# Side chains at the interface of a minibinder and a Caerostris protein

The target is a DUF4760 domain-containing protein from Caerostris, possibly a single domain of it.

Target sequence: MNNSDVPFSLDLEGSDSEEMNFAFGVVTFVMNQYFPYWFQQDAPGDGISDAISRRVLLICEKNHEKFRWSFQQLFQSSPESFASHAKRMTNMLRDMKYRHKRFLHYCAEISVYSAYMYHAGNMEGAQTAISNIFSYLWYLKSKKENLDFTLRDQWKNLEEYCTYISDEVDL

Starting binder sequence: MKELTKEELKKEAKKLAKKIEEAYKKGDYSSKAQRKVFYLNYLLGFFPKDTPEYKELKEAIDKYRQ

The predicted pose of the binder on its target:
Amino acid sequence: MNNSDVPFSLDLEGSDSEEMNFAFGVVTFVMNQYFPYWFQQDAPGDGISDAISRRVLLICEKNHEKFRWSFQQLFQSSPESFASHAKRMTNMLRDMKYRHKRFLHYCAEISVYSAYMYHAGNMEGAQTAISNIFSYLWYLKSKKENLDFTLRDQWKNLEEYCTYISDEVDL
Amino acid sequence: MKELTKEELKKEAKKLAKKIEEAYKKGDYSSKAQRKVFYLNYLLGFFPKDTPEYKELKEAIDKYRQ
């Protein structure tokens, strides 16, 4: 661990946070689309709305060939290779202006990669995906608090986007 | 929101690991328990891999997932 990379605004409330609920929910939802029974007890996708779940699934389906090809070219099923690439995806997203479409595509992509890792026998993929989505959402929360943002209803706004804005129209 | 020192992070991560071990003993695999495991795994990334703290926390995660 490099201490210069530690976000010092962490706290234990993170396990119950909306950010962890979302990250856990989106990854488990996608994982269960590929592997029913991967998750032992609760319904997959607990913590995200049906509207968000459906939009993420549509992104996965629309981009199936691209995600499969990218995975085959980039990772060689190595947990270390996936962790490194996921961090790069997350850092690139941090450097860009937030957009719902870009965020949902990122969520879909990293979650699908975790499913491919699981298929290849790597059980750590979901941990990597959840950690990265959580890290990004926590970064956004910290930035908004430091930059006097007023996007208190960001989750409702995302849900409305998924409900009312077609991915074909927003393209 | 309170920024954690490294000693506070260590203490809170150990408390979380204990809760995870209790969940394991009860057979509690609910979403709430699982989110604690994923969050501890996220926190684990801030600990050097060659320390007793890292090994202790990772053992709690691995035990739950077996």

Every structure and every effect on binding described here comes from computation, not experiment.

## The binder's second helix and its surroundings

Problem: In the starting binder, our first reference, Tyr29 rests against the target's Gln40 and Gln41, Phe47 grazes its Met1, and Leu16 has no steady contact. Is L16G+Y29F+F47Y predicted to bind more strongly?

Solution: No, far more weakly. The binder docks differently, with Phe29 against the target's Lys87 and Asn91 and Tyr47 against its Lys101. Glycine may destabilize the first helix, but no single replacement can be blamed.

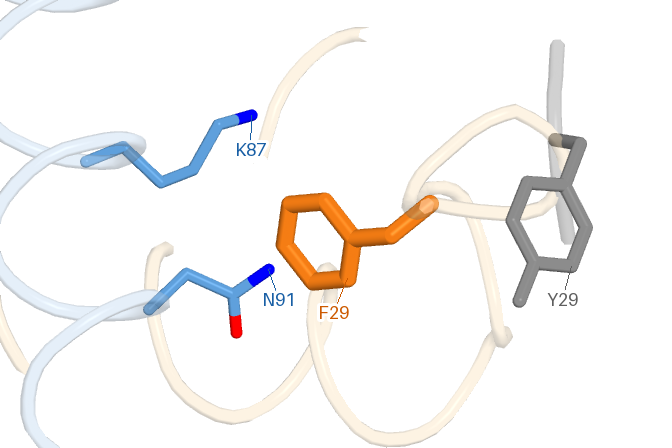
Y29F near target Lys87 and Asn91, with the reference superimposed on the variant; in close-ups, old side chains are gray, new ones orange and target residues blue. Each close-up shows one of several predicted models, with close polar atoms joined by dashes; the description keeps to bonds found in a majority of the models.

Problem: Binder Arg35 lies against the target's Met20, Asn21 and Phe24 and hydrogen-bonds to Asn21. What is R35V likely to do to binding?

Solution: Likely diminish it greatly. No reliable docking emerges. Short, branched valine probably cannot span this surface, and it has no polar tip for Asn21.

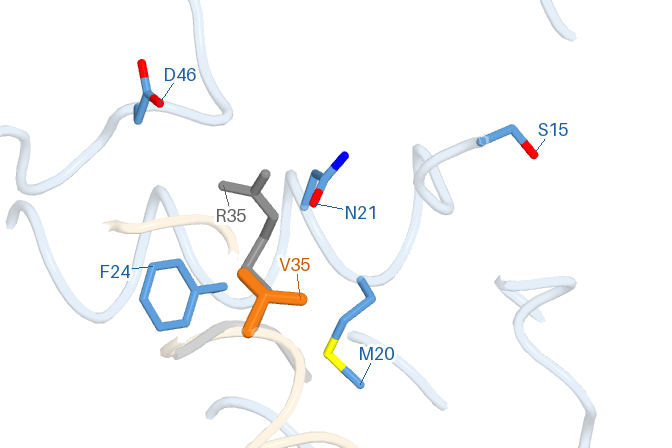
R35V with target Met20, Asn21 and Phe24.

Problem: Binder Arg65, in the third helix, hydrogen-bonds to the target's Gln127. Would dropping R65H from a test panel mean missing a better binder?

Solution: No, predicted binding is about the same. His65 makes no lasting contact, so the hydrogen bond appears dispensable.

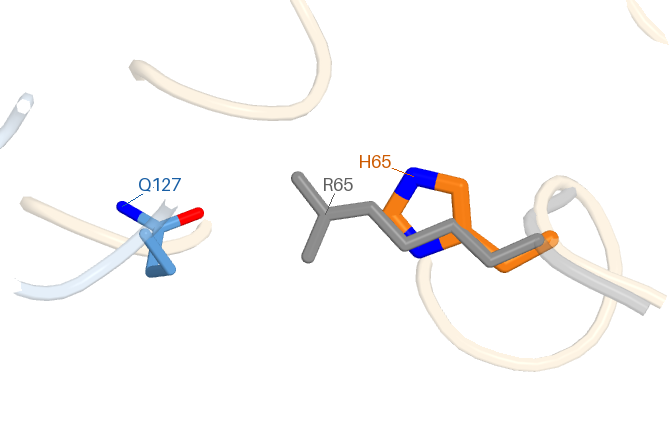
R65H with target Gln127.

Problem: Binder Tyr42 sits against the target's Ser131 and Phe134. Is Y42I computed to be a stronger binder than the reference?

Solution: No, much weaker. The binder reorients, placing Ile42 against the target's Met20, Gln127, Ile130 and Ser131. Hydrophobicity alone seems insufficient, and a flat ring may be what suits Phe134.

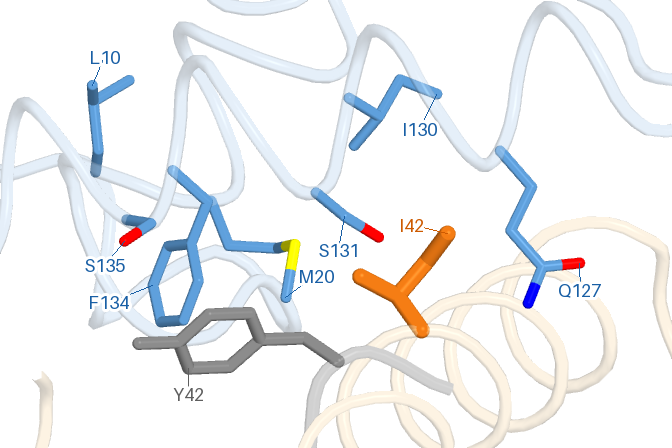
Y42I with target Met20, Gln127, Ile130, Ser131 and Phe134.

Problem: Binder Leu43 only brushes the target's Leu10. What is L43Y likely to do?

Solution: Likely weaken binding sharply, leaving no dependable model of the complex. So light a contact does not explain this, though the bulkier ring could crowd the interface or the binder's own helices.

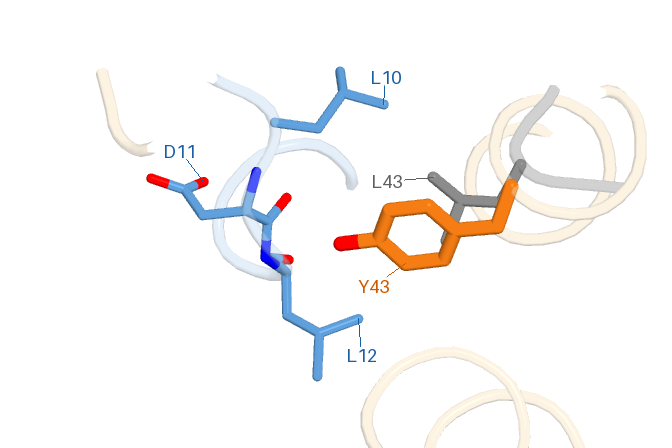
L43Y near target Leu10, Asp11 and Leu12, with the variant superimposed on the reference.

Problem: Binder Gln34 lies against the target's Phe24 and Phe39. I'm tempted to drop Q34M. Would I miss a better binder?

Solution: No, predicted binding falls steeply, and the binder finds no convincing placement. Methionine might seem a natural partner for aromatic rings, and the contacts do not reveal why it fares poorly.

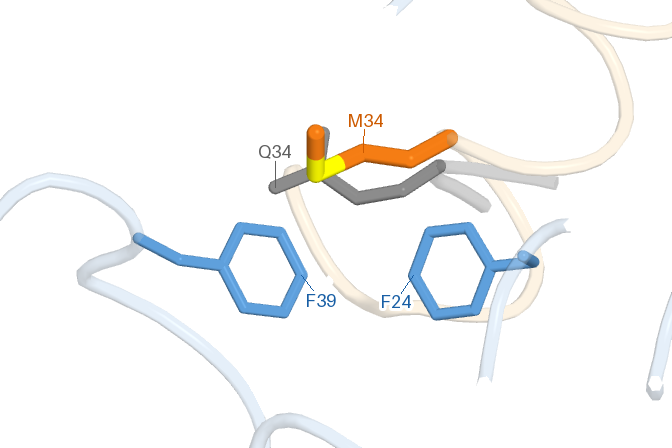
Q34M with target Phe24 and Phe39.

Problem: Binder Tyr42 contacts the target's Ser131 and Phe134, while Leu43 and Gly45 graze its Leu10 and Met1, respectively. Is Y42K+L43S+G45R expected to bind more strongly?

Solution: No, far more weakly, with no trustworthy docking. Exchanging the ring for a charge is a plausible cause, but the other replacements may contribute.

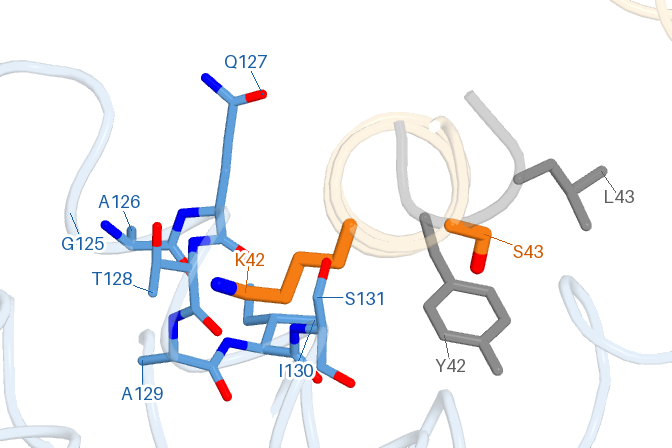
Y42K and L43S near target Gly125 through Ser131, with the variant superimposed on the reference.

Problem: Binder Leu4 touches the target's Leu10, Tyr42 meets its Ser131 and Phe134, and Arg65 hydrogen-bonds to its Gln127. What is L4Y+Y42T+R65N likely to do?

Solution: Likely diminish binding. The binder shifts: Tyr4 meets the target's Trp138, and Asn65 has no steady partner. Thr42 still touches Ser131 and Phe134, reaches Met20 and hydrogen-bonds to Gln127. Its smaller surface may hold the helix less well, although its effect is not isolated.

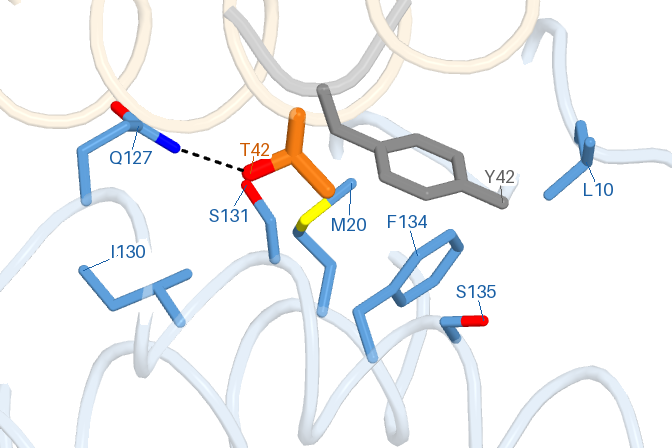
Y42T with target Met20, Gln127, Ser131 and Phe134.

Problem: Binder Lys6 skims the target's Met1 and Asn3, Leu16 has no steady contact, and Tyr42 lies on its Ser131 and Phe134. Would skipping K6Y+L16N+Y42E mean missing a better binder?

Solution: No, computed binding drops severely, and no reliable complex emerges. A carboxylate beside Phe134 is probably unfavorable, though asparagine could also unsettle the binder's first helix.

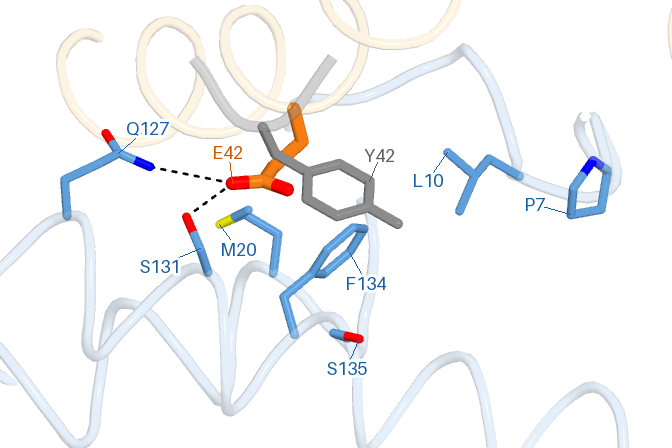
Y42E with target Met20, Gln127, Ser131 and Phe134.

## Around the target's Phe24 and its nearby loop

Problem: Binder Ser30, just before the second helix, lightly touches the target's Gln41 and Asp42. Is S30N predicted to be stronger?

Solution: No, weaker. Asn30 grazes the same residues and the target's Phe39, while binder Lys58 gains a salt bridge to the target's Glu124. These gains do not explain the decline. Serine may simply cap the helix better here.

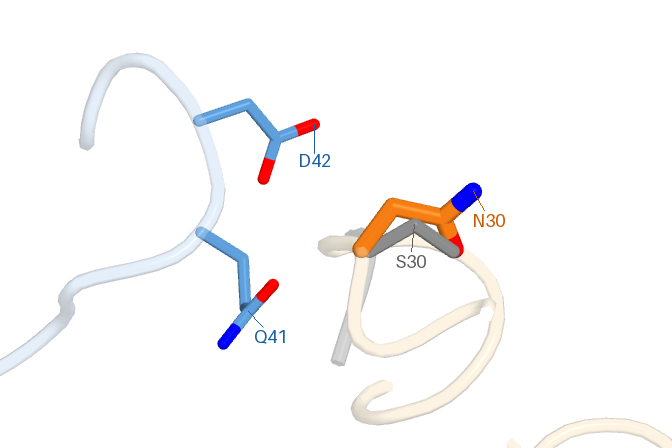
S30N with target Gln41 and Asp42.

Problem: Binder Phe38 nestles among the target's Phe24, Ala126, Gln127 and Ile130. What is F38M likely to do?

Solution: Likely diminish binding. Met38 trades Ala126 for the target's Met20, binder Tyr42 leaves Ser131, and binder Asp62 approaches the like-charged Glu124 of the target. New polar contacts elsewhere do not compensate. A rigid ring probably fills this largely nonpolar site better than a flexible chain.

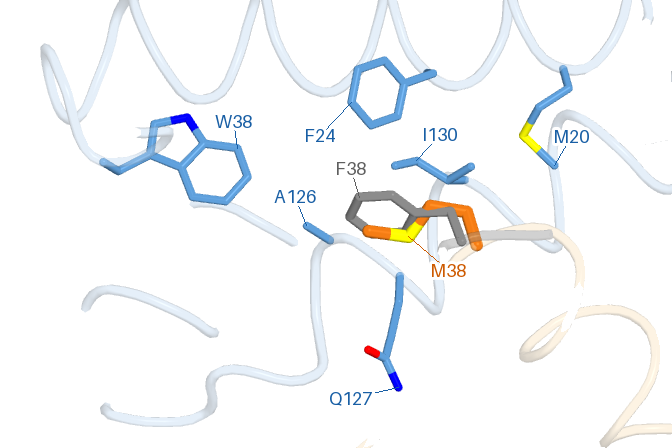
F38M with target Met20, Phe24, Ala126, Gln127 and Ile130.

Problem: Binder Tyr29 rests against the target's Gln40 and Gln41. I'm tempted to drop Y29R. Would I miss a better binder?

Solution: Yes, keep it: it is predicted to bind better and becomes the reference. Arg29 only skims those glutamines, and binder Ser31 moves its hydrogen bonding from the target's Asp42 to Gln41. A flexible, charged side chain may suit this polar, acidic loop, although no direct salt bridge from Arg29 appears.

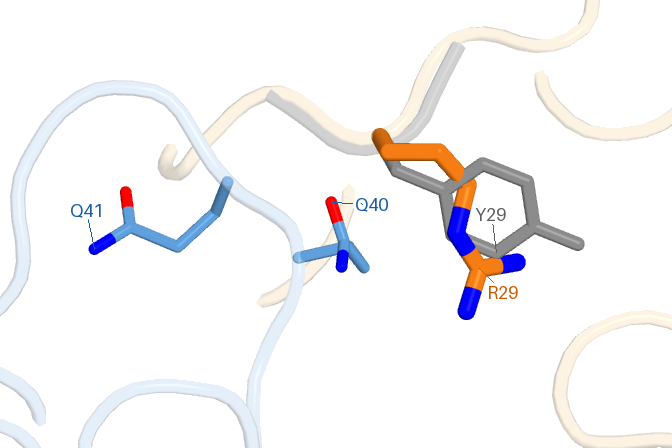
Y29R with target Gln40 and Gln41.

Problem: In this reference, binder Arg35 contacts the target's Met20 and Phe24, hydrogen-bonds to Asn21 and forms a salt bridge with Asp46. Binder Asn41 hydrogen-bonds to the target's Gln127, and Gly45 has no steady contact. Is R35K+N41G+G45E predicted to be stronger?

Solution: Yes, stronger, and it becomes the reference, retaining Y29R. Lys35 preserves the contacts with Met20 and Phe24 and the bond to Asn21, but not the salt bridge. Gly41 barely reaches the target's Gln127 and Ser131, and Glu45 has no steady partner. Lysine offers the reach and polar tip that valine lacks, but the gain cannot be assigned to any one replacement.

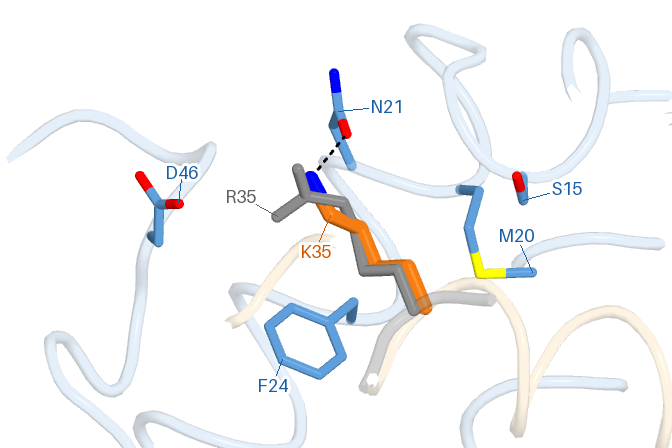
R35K with target Met20, Asn21, Phe24 and Asp46.

Problem: Binder Lys19 has no steady contact, Lys32 grazes the target's Asp16, and Gln34 meets its Phe24 and Phe39. What is K19L+K32H+Q34A likely to do?

Solution: Likely little, so the reference stays. Leu19 remains out of contact, His32 still grazes Asp16, and Ala34 keeps Phe24 but loses Phe39. Glutamine thus seems inessential in this setting, so methionine's poor result may reflect its own fit.

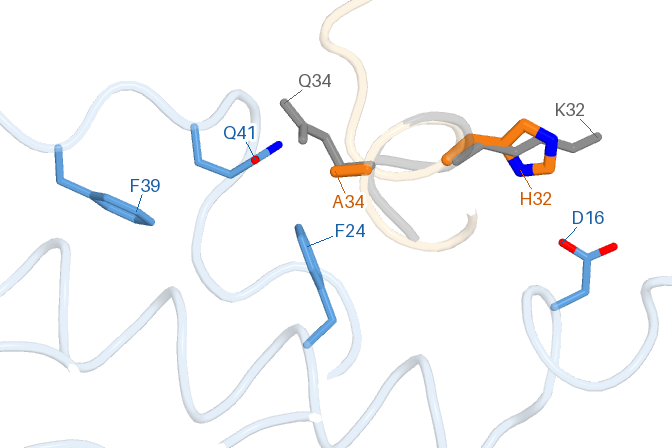
Q34A and K32H with target Asp16, Phe24 and Phe39.

## Along the target's N-terminal segment

Problem: Binder Leu4 lies against the target's Leu10. Would dropping L4M mean missing a better binder?

Solution: No, modelled binding is about the same. Met4 keeps that contact, suggesting that either nonpolar chain serves.

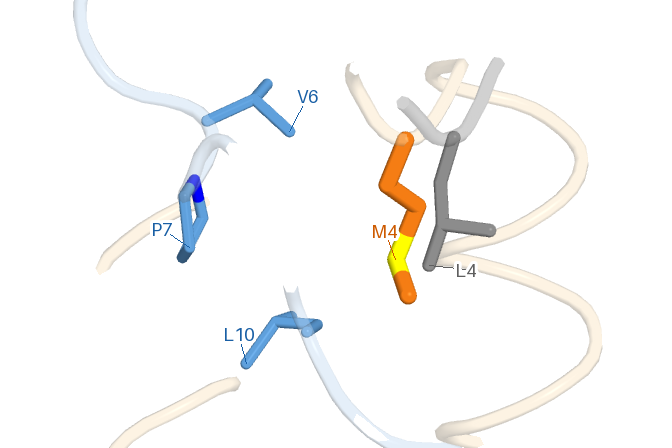
L4M with target Val6, Pro7 and Leu10.

Problem: Binder Tyr39 covers the target's Gly14, Ser15, Met20 and Phe134, Leu43 now has no steady contact, and Phe46 touches the target's Asp5. Is Y39L+L43G+F46V predicted to be stronger?

Solution: No, weaker. Leu39 keeps tyrosine's partners and adds the target's Leu10, Gly43 grazes its Pro7 and Leu10, and Val46 meets Pro7. Touching more residues need not mean fitting better. Lost aromatic surface or a helix loosened by glycine could be responsible.

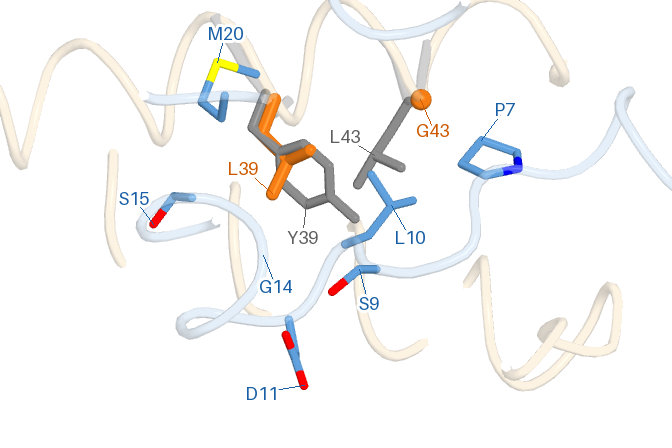
Y39L and L43G with target Pro7, Leu10, Gly14, Ser15 and Met20.

Problem: Binder Leu9, in the first helix, has no steady target contact. What is L9Y likely to do?

Solution: Likely almost nothing. Tyr9 reaches the target's Pro7 and Leu10, but this loop may be too mobile to reward extra contact.

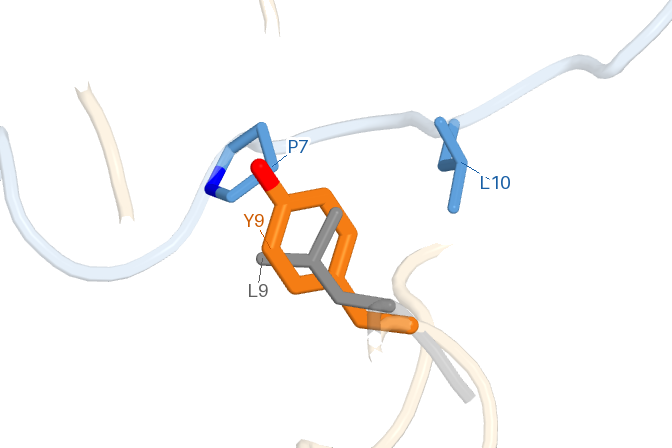
L9Y with target Pro7 and Leu10.

Problem: Binder Met1 brushes the target's Phe8, Leu4 touches its Leu10, and Phe46 meets its Asp5. Would leaving out M1Q+L4R+F46W mean missing a better binder?

Solution: No, predicted binding barely changes. Gln1 and Arg4 make no steady contacts, while Trp46 spreads over the target's Asp5, Val6 and Pro7. Either these contacts matter little or the gains and losses cancel.

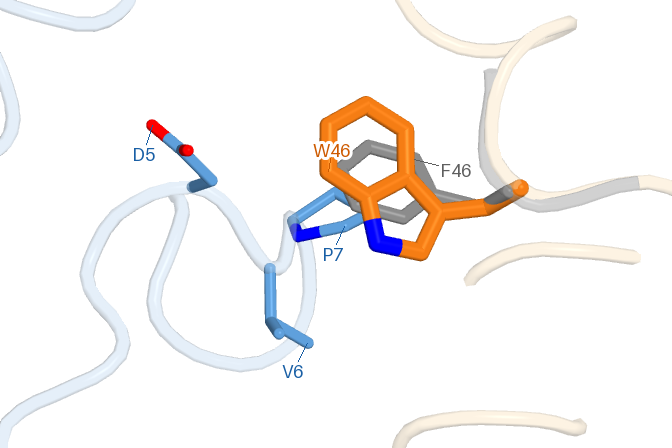
F46W with target Asp5, Val6 and Pro7.

Problem: Binder Phe46 lies against the target's Asp5. Is F46Y computed to be stronger than the reference?

Solution: No, about equivalent. Tyr46 meets the target's Phe8 instead, consistent with a flexible segment that accommodates different rings.

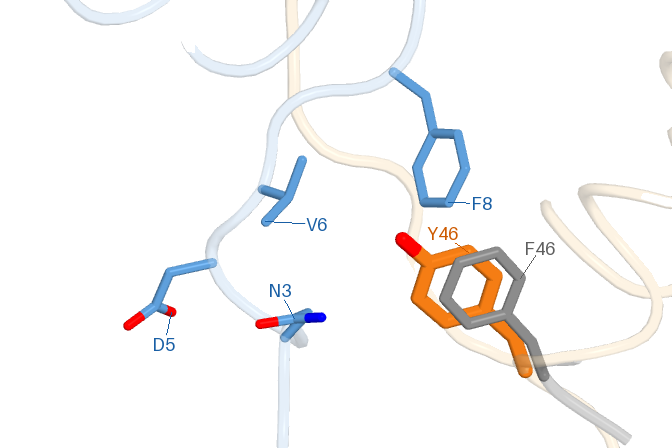
F46Y with target Asp5 and Phe8.

## What this target wants from a binder

The best design carries Y29R+R35K+N41G+G45E. It is predicted to bind far better than the start, with a confidently modelled interface.

Final binder sequence: MKELTKEELKKEAKKLAKKIEEAYKKGDRSSKAQKKVFYLGYLLEFFPKDTPEYKELKEAIDKYRQ

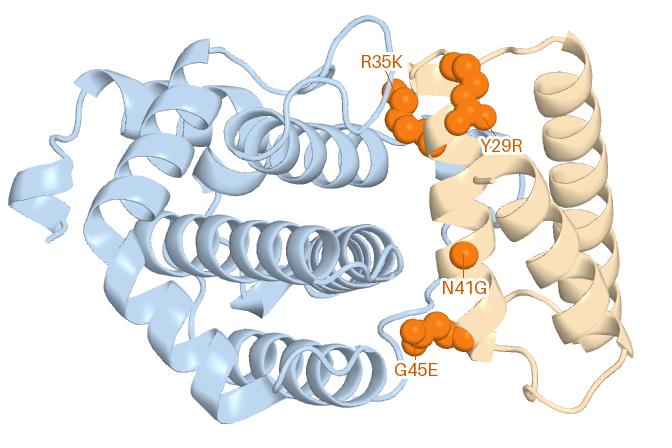
The final complex, with the target pale blue, the binder pale orange and side chains that differ from the start as orange spheres.

The predictions favor an interface carried by the binder's second helix. They favor aromatic rings at Phe38, against the target's Phe24, Ala126, Gln127 and Ile130, and at Tyr42, against its Ser131, Phe134 and Ser135. Binder Tyr39, over the target's Gly14, Ser15, Met20 and Phe134, also looks worth keeping, though it is replaced only in combination.

Binder position 35 appears to need a long side chain with a positive tip, lysine or arginine, that crosses the target's Met20 and Phe24 and hydrogen-bonds to Asn21. By the target's polar loop, the models prefer arginine to tyrosine at binder position 29 and serine to asparagine at 30. Binder Ser31 ends up hydrogen-bonded to the target's Asp46.

The predictions argue against valine at binder position 35, methionine at 34 or 38, tyrosine at 43 and nonaromatic residues at 42. Binder positions 4, 9, 46 and 65 look more tolerant, and extra contact with the target's N-terminal loop brings no clear computed gain.